Reshaping a nanobody interface with SecB

SecB is a bacterial chaperone that keeps proteins unfolded for export. The site considered here is mostly a surface of beta strands, with a few adjoining loop residues.

Target sequence: MSDTPASPNNAAGPAGANPQNPPSLTVLAQYVKDLSFENPRAPEVYQANEAPKIDVNVDVQGRQLHTDQYEIELSVAARANQGDSAEVMFVTEATYAGIFEIKNVPKEQLEMLMLVECPRLLFPFMRQIVADATRNGNFPPLMLEPIDFMGIYIANAQRKAAAAANPQTEPAS

Starting nanobody sequence: QVQLVESGGGLVQVGGSLRLSCVVSGSDFSKYVLGWYRQAPGKRREMVADIFRLGAMFYAGSVKGRFTISRDNAKKTSYLQMNNVKPEDTGVYYCRLYRSSDYWGQGTQVTVSS

At this site, the nonpolar target residues A77, A78, V88 and V91 lie among basic R79 and acidic D34, E38 and E93. Numbering is sequential along each chain and follows no antibody scheme. All structures and outcomes are computed rather than measured, so every binding effect is a prediction. Each trial makes replacements in the binder and is compared with the parent sequence, the best design so far.

Trial 1, D50W + R96L, leaves predicted affinity about the same. In CDR2, W50 trades a salt bridge with target R79 for packing against R79, V88 and V91. In CDR3, L96 removes a positive charge near target R79 but loses a hydrogen bond to the backbone of A86. Gains and losses may cancel, and neither replacement is kept.

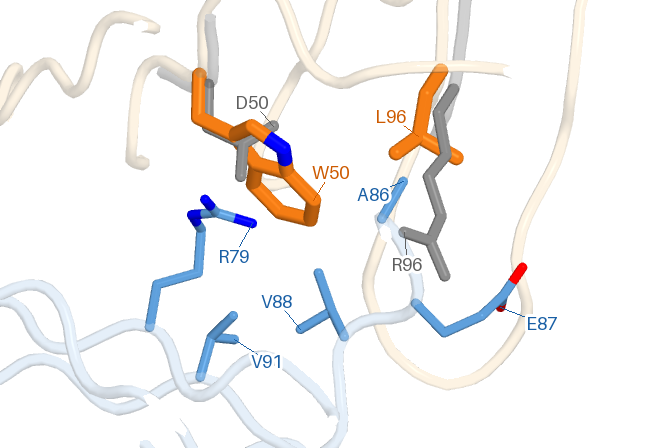
D50W + R96L near target R79, A86, V88 and V91, with old side chains gray, new ones orange and target residues blue. These views use one predicted model apiece and draw its polar contacts as dashes; only those that persist from model to model count as bonds in the text.

With L54R + R99V in trial 2, predicted affinity rises. In CDR2, R54 still lies against target D34 but gives up leucine's contacts with E93. In CDR3, V99 forgoes a salt bridge with target E38 and packs against E38, P40 and V91. Valine may suit this partly nonpolar patch, but neither replacement can be credited alone. Both enter the parent sequence.

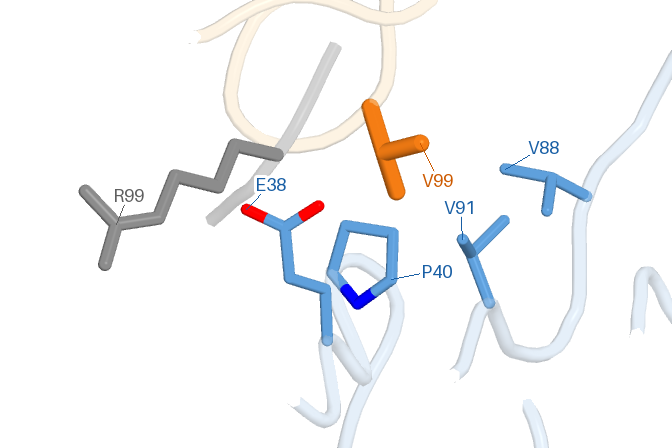
R99V beside target E38, P40, V88 and V91.

Trial 3 introduces Y98D, which is predicted to be damaging. The CDR3 tyrosine rests on target V88, whereas aspartate loses that contact and places a negative charge near E38. Lost packing and repulsion probably both contribute, and Y98 stays.

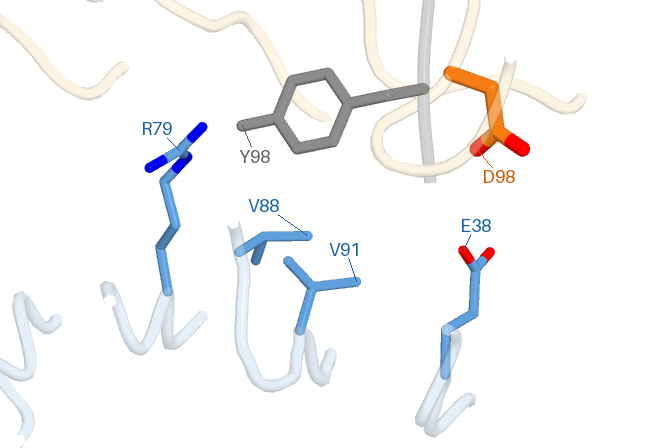
Y98D with target E38, R79, V88 and V91.

In trial 4, F52N makes predicted affinity fall sharply. F52 in CDR2 spans target A77, A78, R79, V91 and E93; with asparagine, no reliable bound arrangement emerges. A small polar amide probably cannot replace the ring over this largely nonpolar patch. F52 is retained.

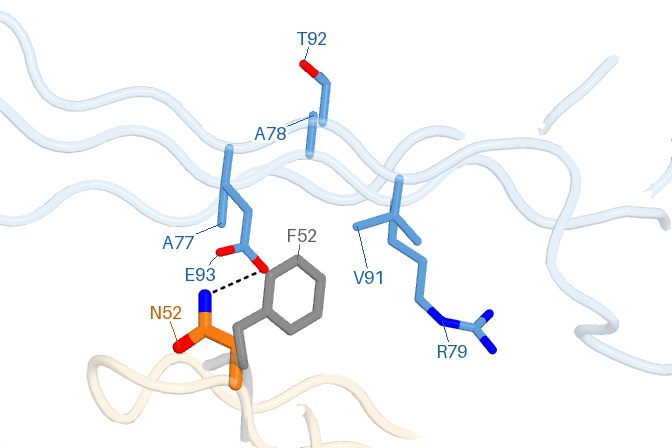
F52N at target A77, A78, R79, V91 and E93.

F58K, in trial 5, is predicted to be severely damaging. This CDR2 phenylalanine covers target D55, V56, N57 and A77, and the lysine variant cannot be placed with confidence. Although target D55 offers an opposite charge, a flat ring seems to suit these strands better than a flexible cation. The parent sequence stands.

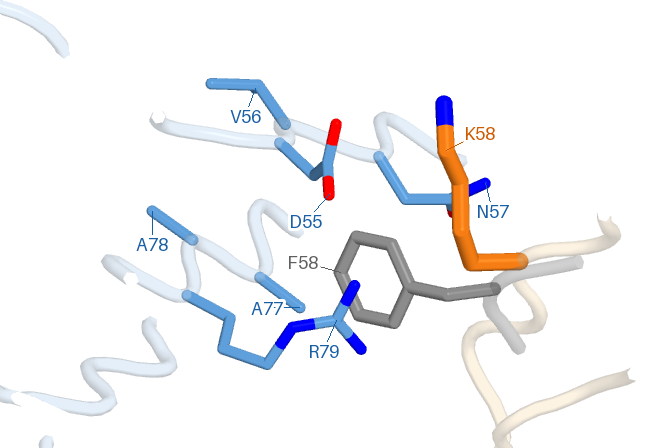
F58K next to target D55, V56, N57 and A77.

Trial 6 combines F52W + R53Y in CDR2, and predicted affinity falls steeply. In the parent sequence, F52 covers the patch around target A77, while binder R53 hydrogen-bonds to target S36 and forms a salt bridge with E93. The variant has no dependable modeled complex. Crowding or lost charge could be responsible, but the effects cannot be separated, and both replacements are dropped.

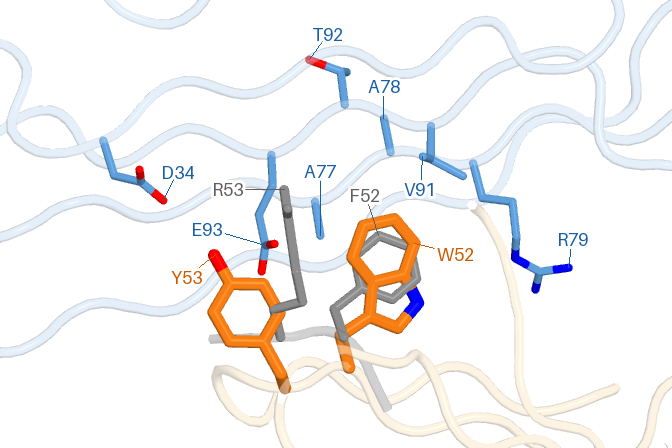
F52W + R53Y among target D34, A77, V91 and E93.

Trial 7 tests R54Y and brings a large fall in predicted affinity. Arginine and tyrosine both lie against target D34, so the contacts do not explain the loss. Removing a positive charge beside an acidic surface is one possibility. R54 remains.

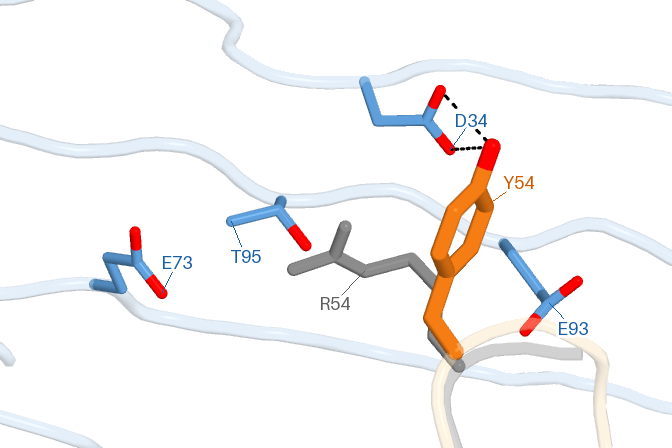
R54Y near target D34, E73, E93 and T95.

In trial 8, L34M, predicted affinity rises. Neither side chain at this CDR1 position touches SecB consistently. Elsewhere, framework M47 gains a backbone-to-backbone hydrogen bond with target S85 and packing against A86, and binder R53 regains a salt bridge with target D34. Binder Y37, R54 and M57 lose contacts with target A86, D34 and N57, respectively. The benefit is presumably indirect, perhaps through the nanobody's internal packing. M34 is carried forward.

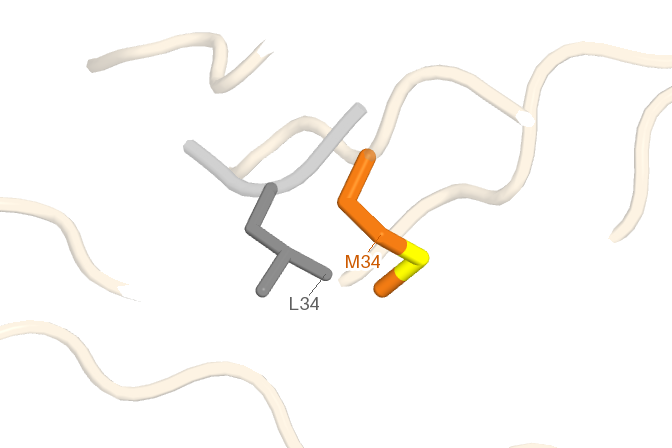
L34M, with no target residue close enough to draw.

R53H is predicted to be tolerated in trial 9. Arginine's salt bridges with target D34 and E93 give way to hydrogen bonds from histidine, and the bond to S36 disappears. Binder Y32 and Y37 gain packing against target E38 and E87, respectively. These contacts may compensate for the lost charge pairing, but with no clear gain the parent sequence is unchanged.

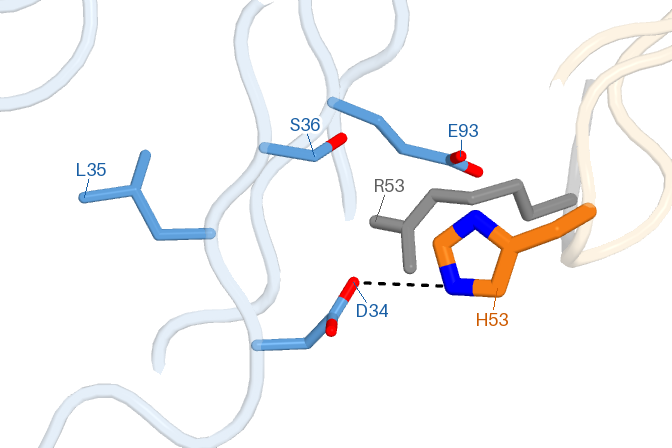
R53H alongside target D34, L35, S36 and E93.

Trial 10 pairs F58L + V99G, and predicted affinity falls. L58 still meets target D55, V56 and N57 but no longer reaches A77 or R79. Binder position 99 only grazes target E38 and P40, whether valine or glycine. Reduced coverage at 58 is a plausible cause, although glycine could also loosen CDR3. Neither is kept.

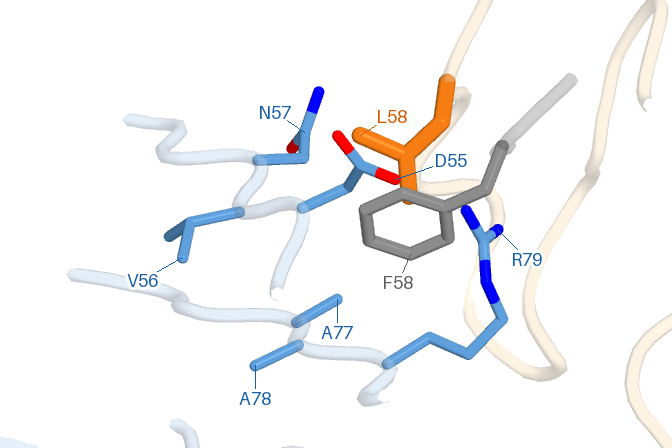
F58L with target D55, V56, N57, A77 and R79.

Trial 11, D50E, is predicted to be damaging. Glutamate preserves the salt bridge and packing with target R79. However, binder Y37 loses its hydrogen bond to that arginine, and binder M47 loses its contacts with target S85 and A86. Despite new contacts elsewhere in CDR2, the longer side chain may disturb this framework network. D50 stays.

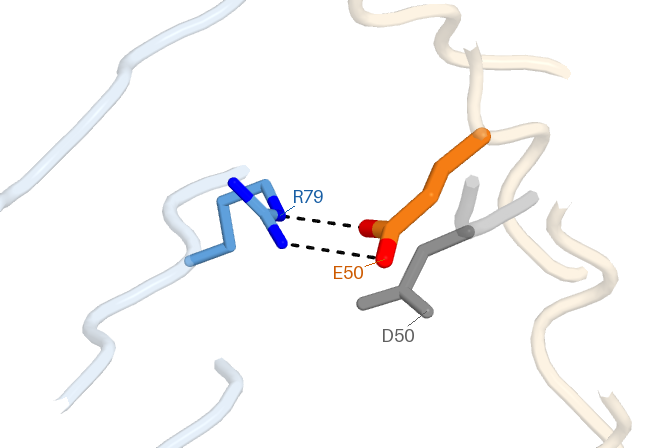
D50E beside target R79.

Trial 12 makes the replacement R53K, which is predicted to be advantageous. Lysine keeps the salt bridge with target D34, the hydrogen bond to S36, and the packing and backbone hydrogen bond with E93, though not the E93 salt bridge. Binder F52 also loses contact with target R79. These changes do not account for the gain. K53 joins the parent sequence.

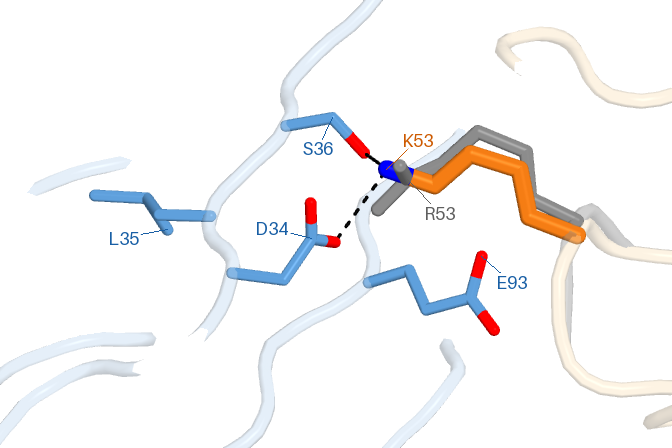
R53K near target D34, L35, S36 and E93.

Trial 13 applies F58K to this updated parent sequence, and predicted affinity falls sharply. The ring lies across target D55, V56, N57, A77 and R79, while lysine again yields no trustworthy binding geometry. The repetition supports the inference that broad packing matters here, and F58 is retained.

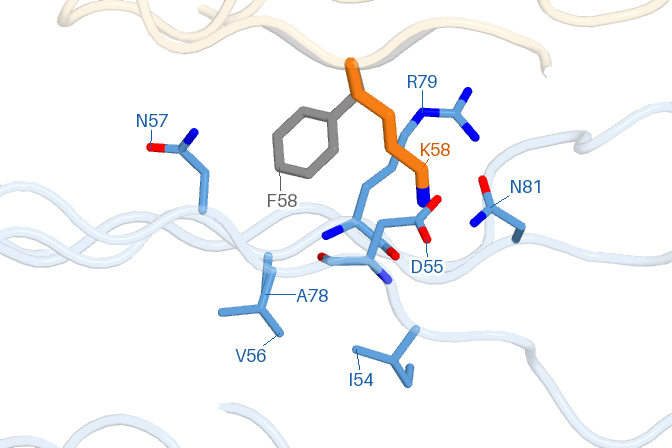
F58K laid onto the earlier design's pose, near target D55, V56, N57 and R79.

R54Y returns in trial 14 and is predicted to be damaging. Binder R54 now forms a salt bridge with target E73 and a hydrogen bond to S75. Tyrosine exchanges both for packing against target D34 and E93, while keeping the backbone hydrogen bond to E93. Both tests are consistent with this acidic region preferring a cation, and R54 stays.

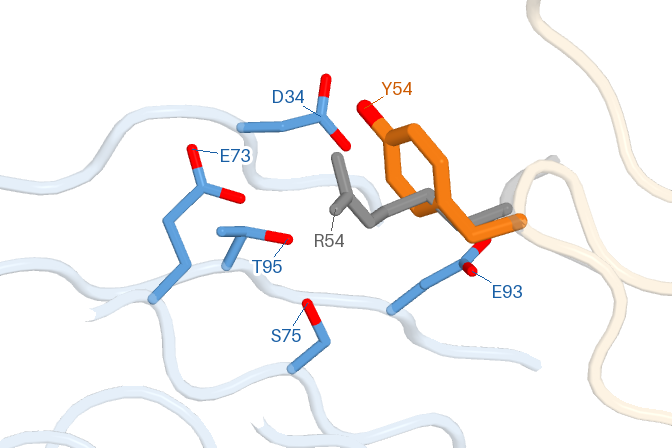
R54Y among target D34, E73, S75 and E93.

With F52Y + Y98S in trial 15, predicted affinity falls a long way. Y52 keeps most of phenylalanine's packing and hydrogen-bonds to the backbone of target A78. S98 bonds to target E38 but loses tyrosine's hydrogen bond to R79 and its cover of V88 and V91. Losing the ring at 98 echoes trial 3, yet the added hydroxyl at 52 may also be costly. Both are discarded.

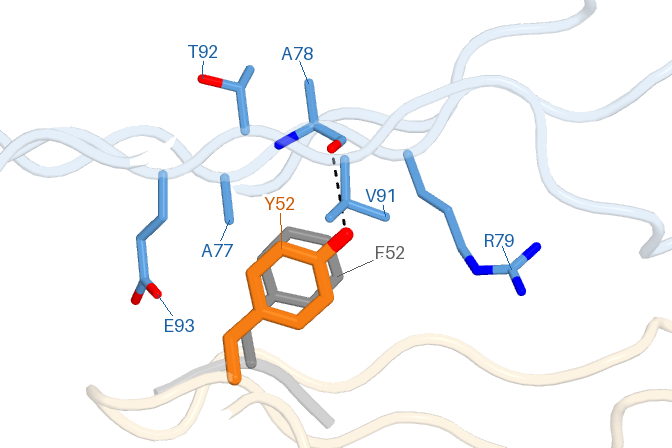
F52Y at target A77, A78, V91 and E93.

In trial 16, M57T, predicted affinity is essentially unchanged. Neither residue at this CDR2 position holds a lasting contact with SecB, which probably explains the tolerance. M57 is kept.

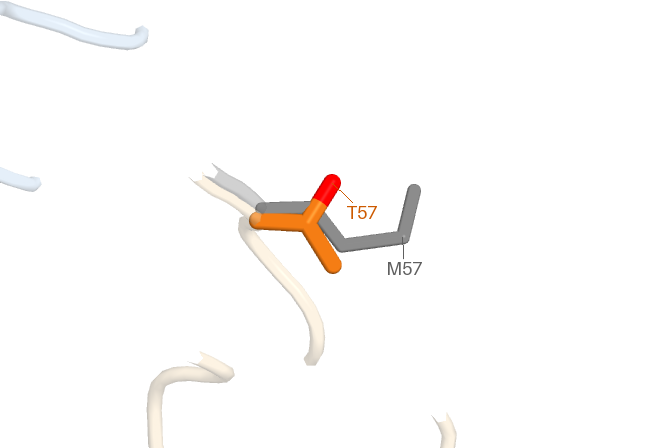
M57T, with no target residue near enough to show.

The best design overall comes from trial 12 and carries L34M + R53K + L54R + R99V. Its predicted affinity is far above that of the start, and its interface is modeled with confidence.

Final nanobody sequence: QVQLVESGGGLVQVGGSLRLSCVVSGSDFSKYVMGWYRQAPGKRREMVADIFKRGAMFYAGSVKGRFTISRDNAKKTSYLQMNNVKPEDTGVYYCRLYVSSDYWGQGTQVTVSS

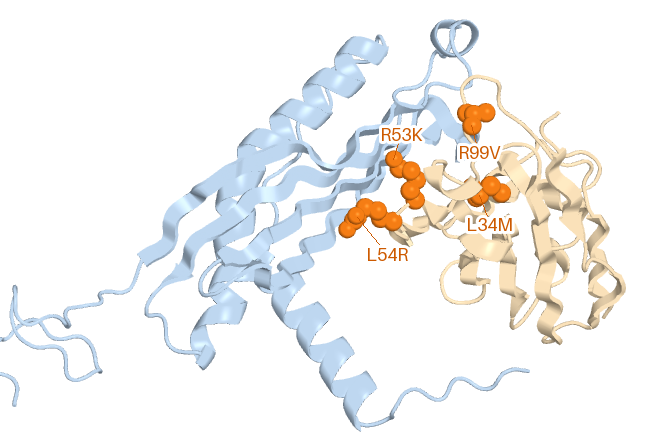
The whole final complex, with SecB pale blue, the binder pale orange and side chains that differ from the start as orange spheres.

Against this site, the predictions favor aromatic packing bordered by matched charges. Binder F52 covers target A77, A78 and V91, binder F58 spans target D55 to N57, and binder Y98 lies over target V88 and V91. Basic K53 and R54 suit the acidic region around target D34 and E73, although histidine is tolerated in place of arginine at 53. Binder D50 and Y37 engage target R79, with aspartate preferred to glutamate. Methionine is favored at binder position 34, and valine at 99 is supported only in combination with R54.

The predictions argue against replacing the rings at binder positions 52, 58 and 98 with small polar or charged side chains, bringing an acid close to target E38, or putting tyrosine at binder position 54.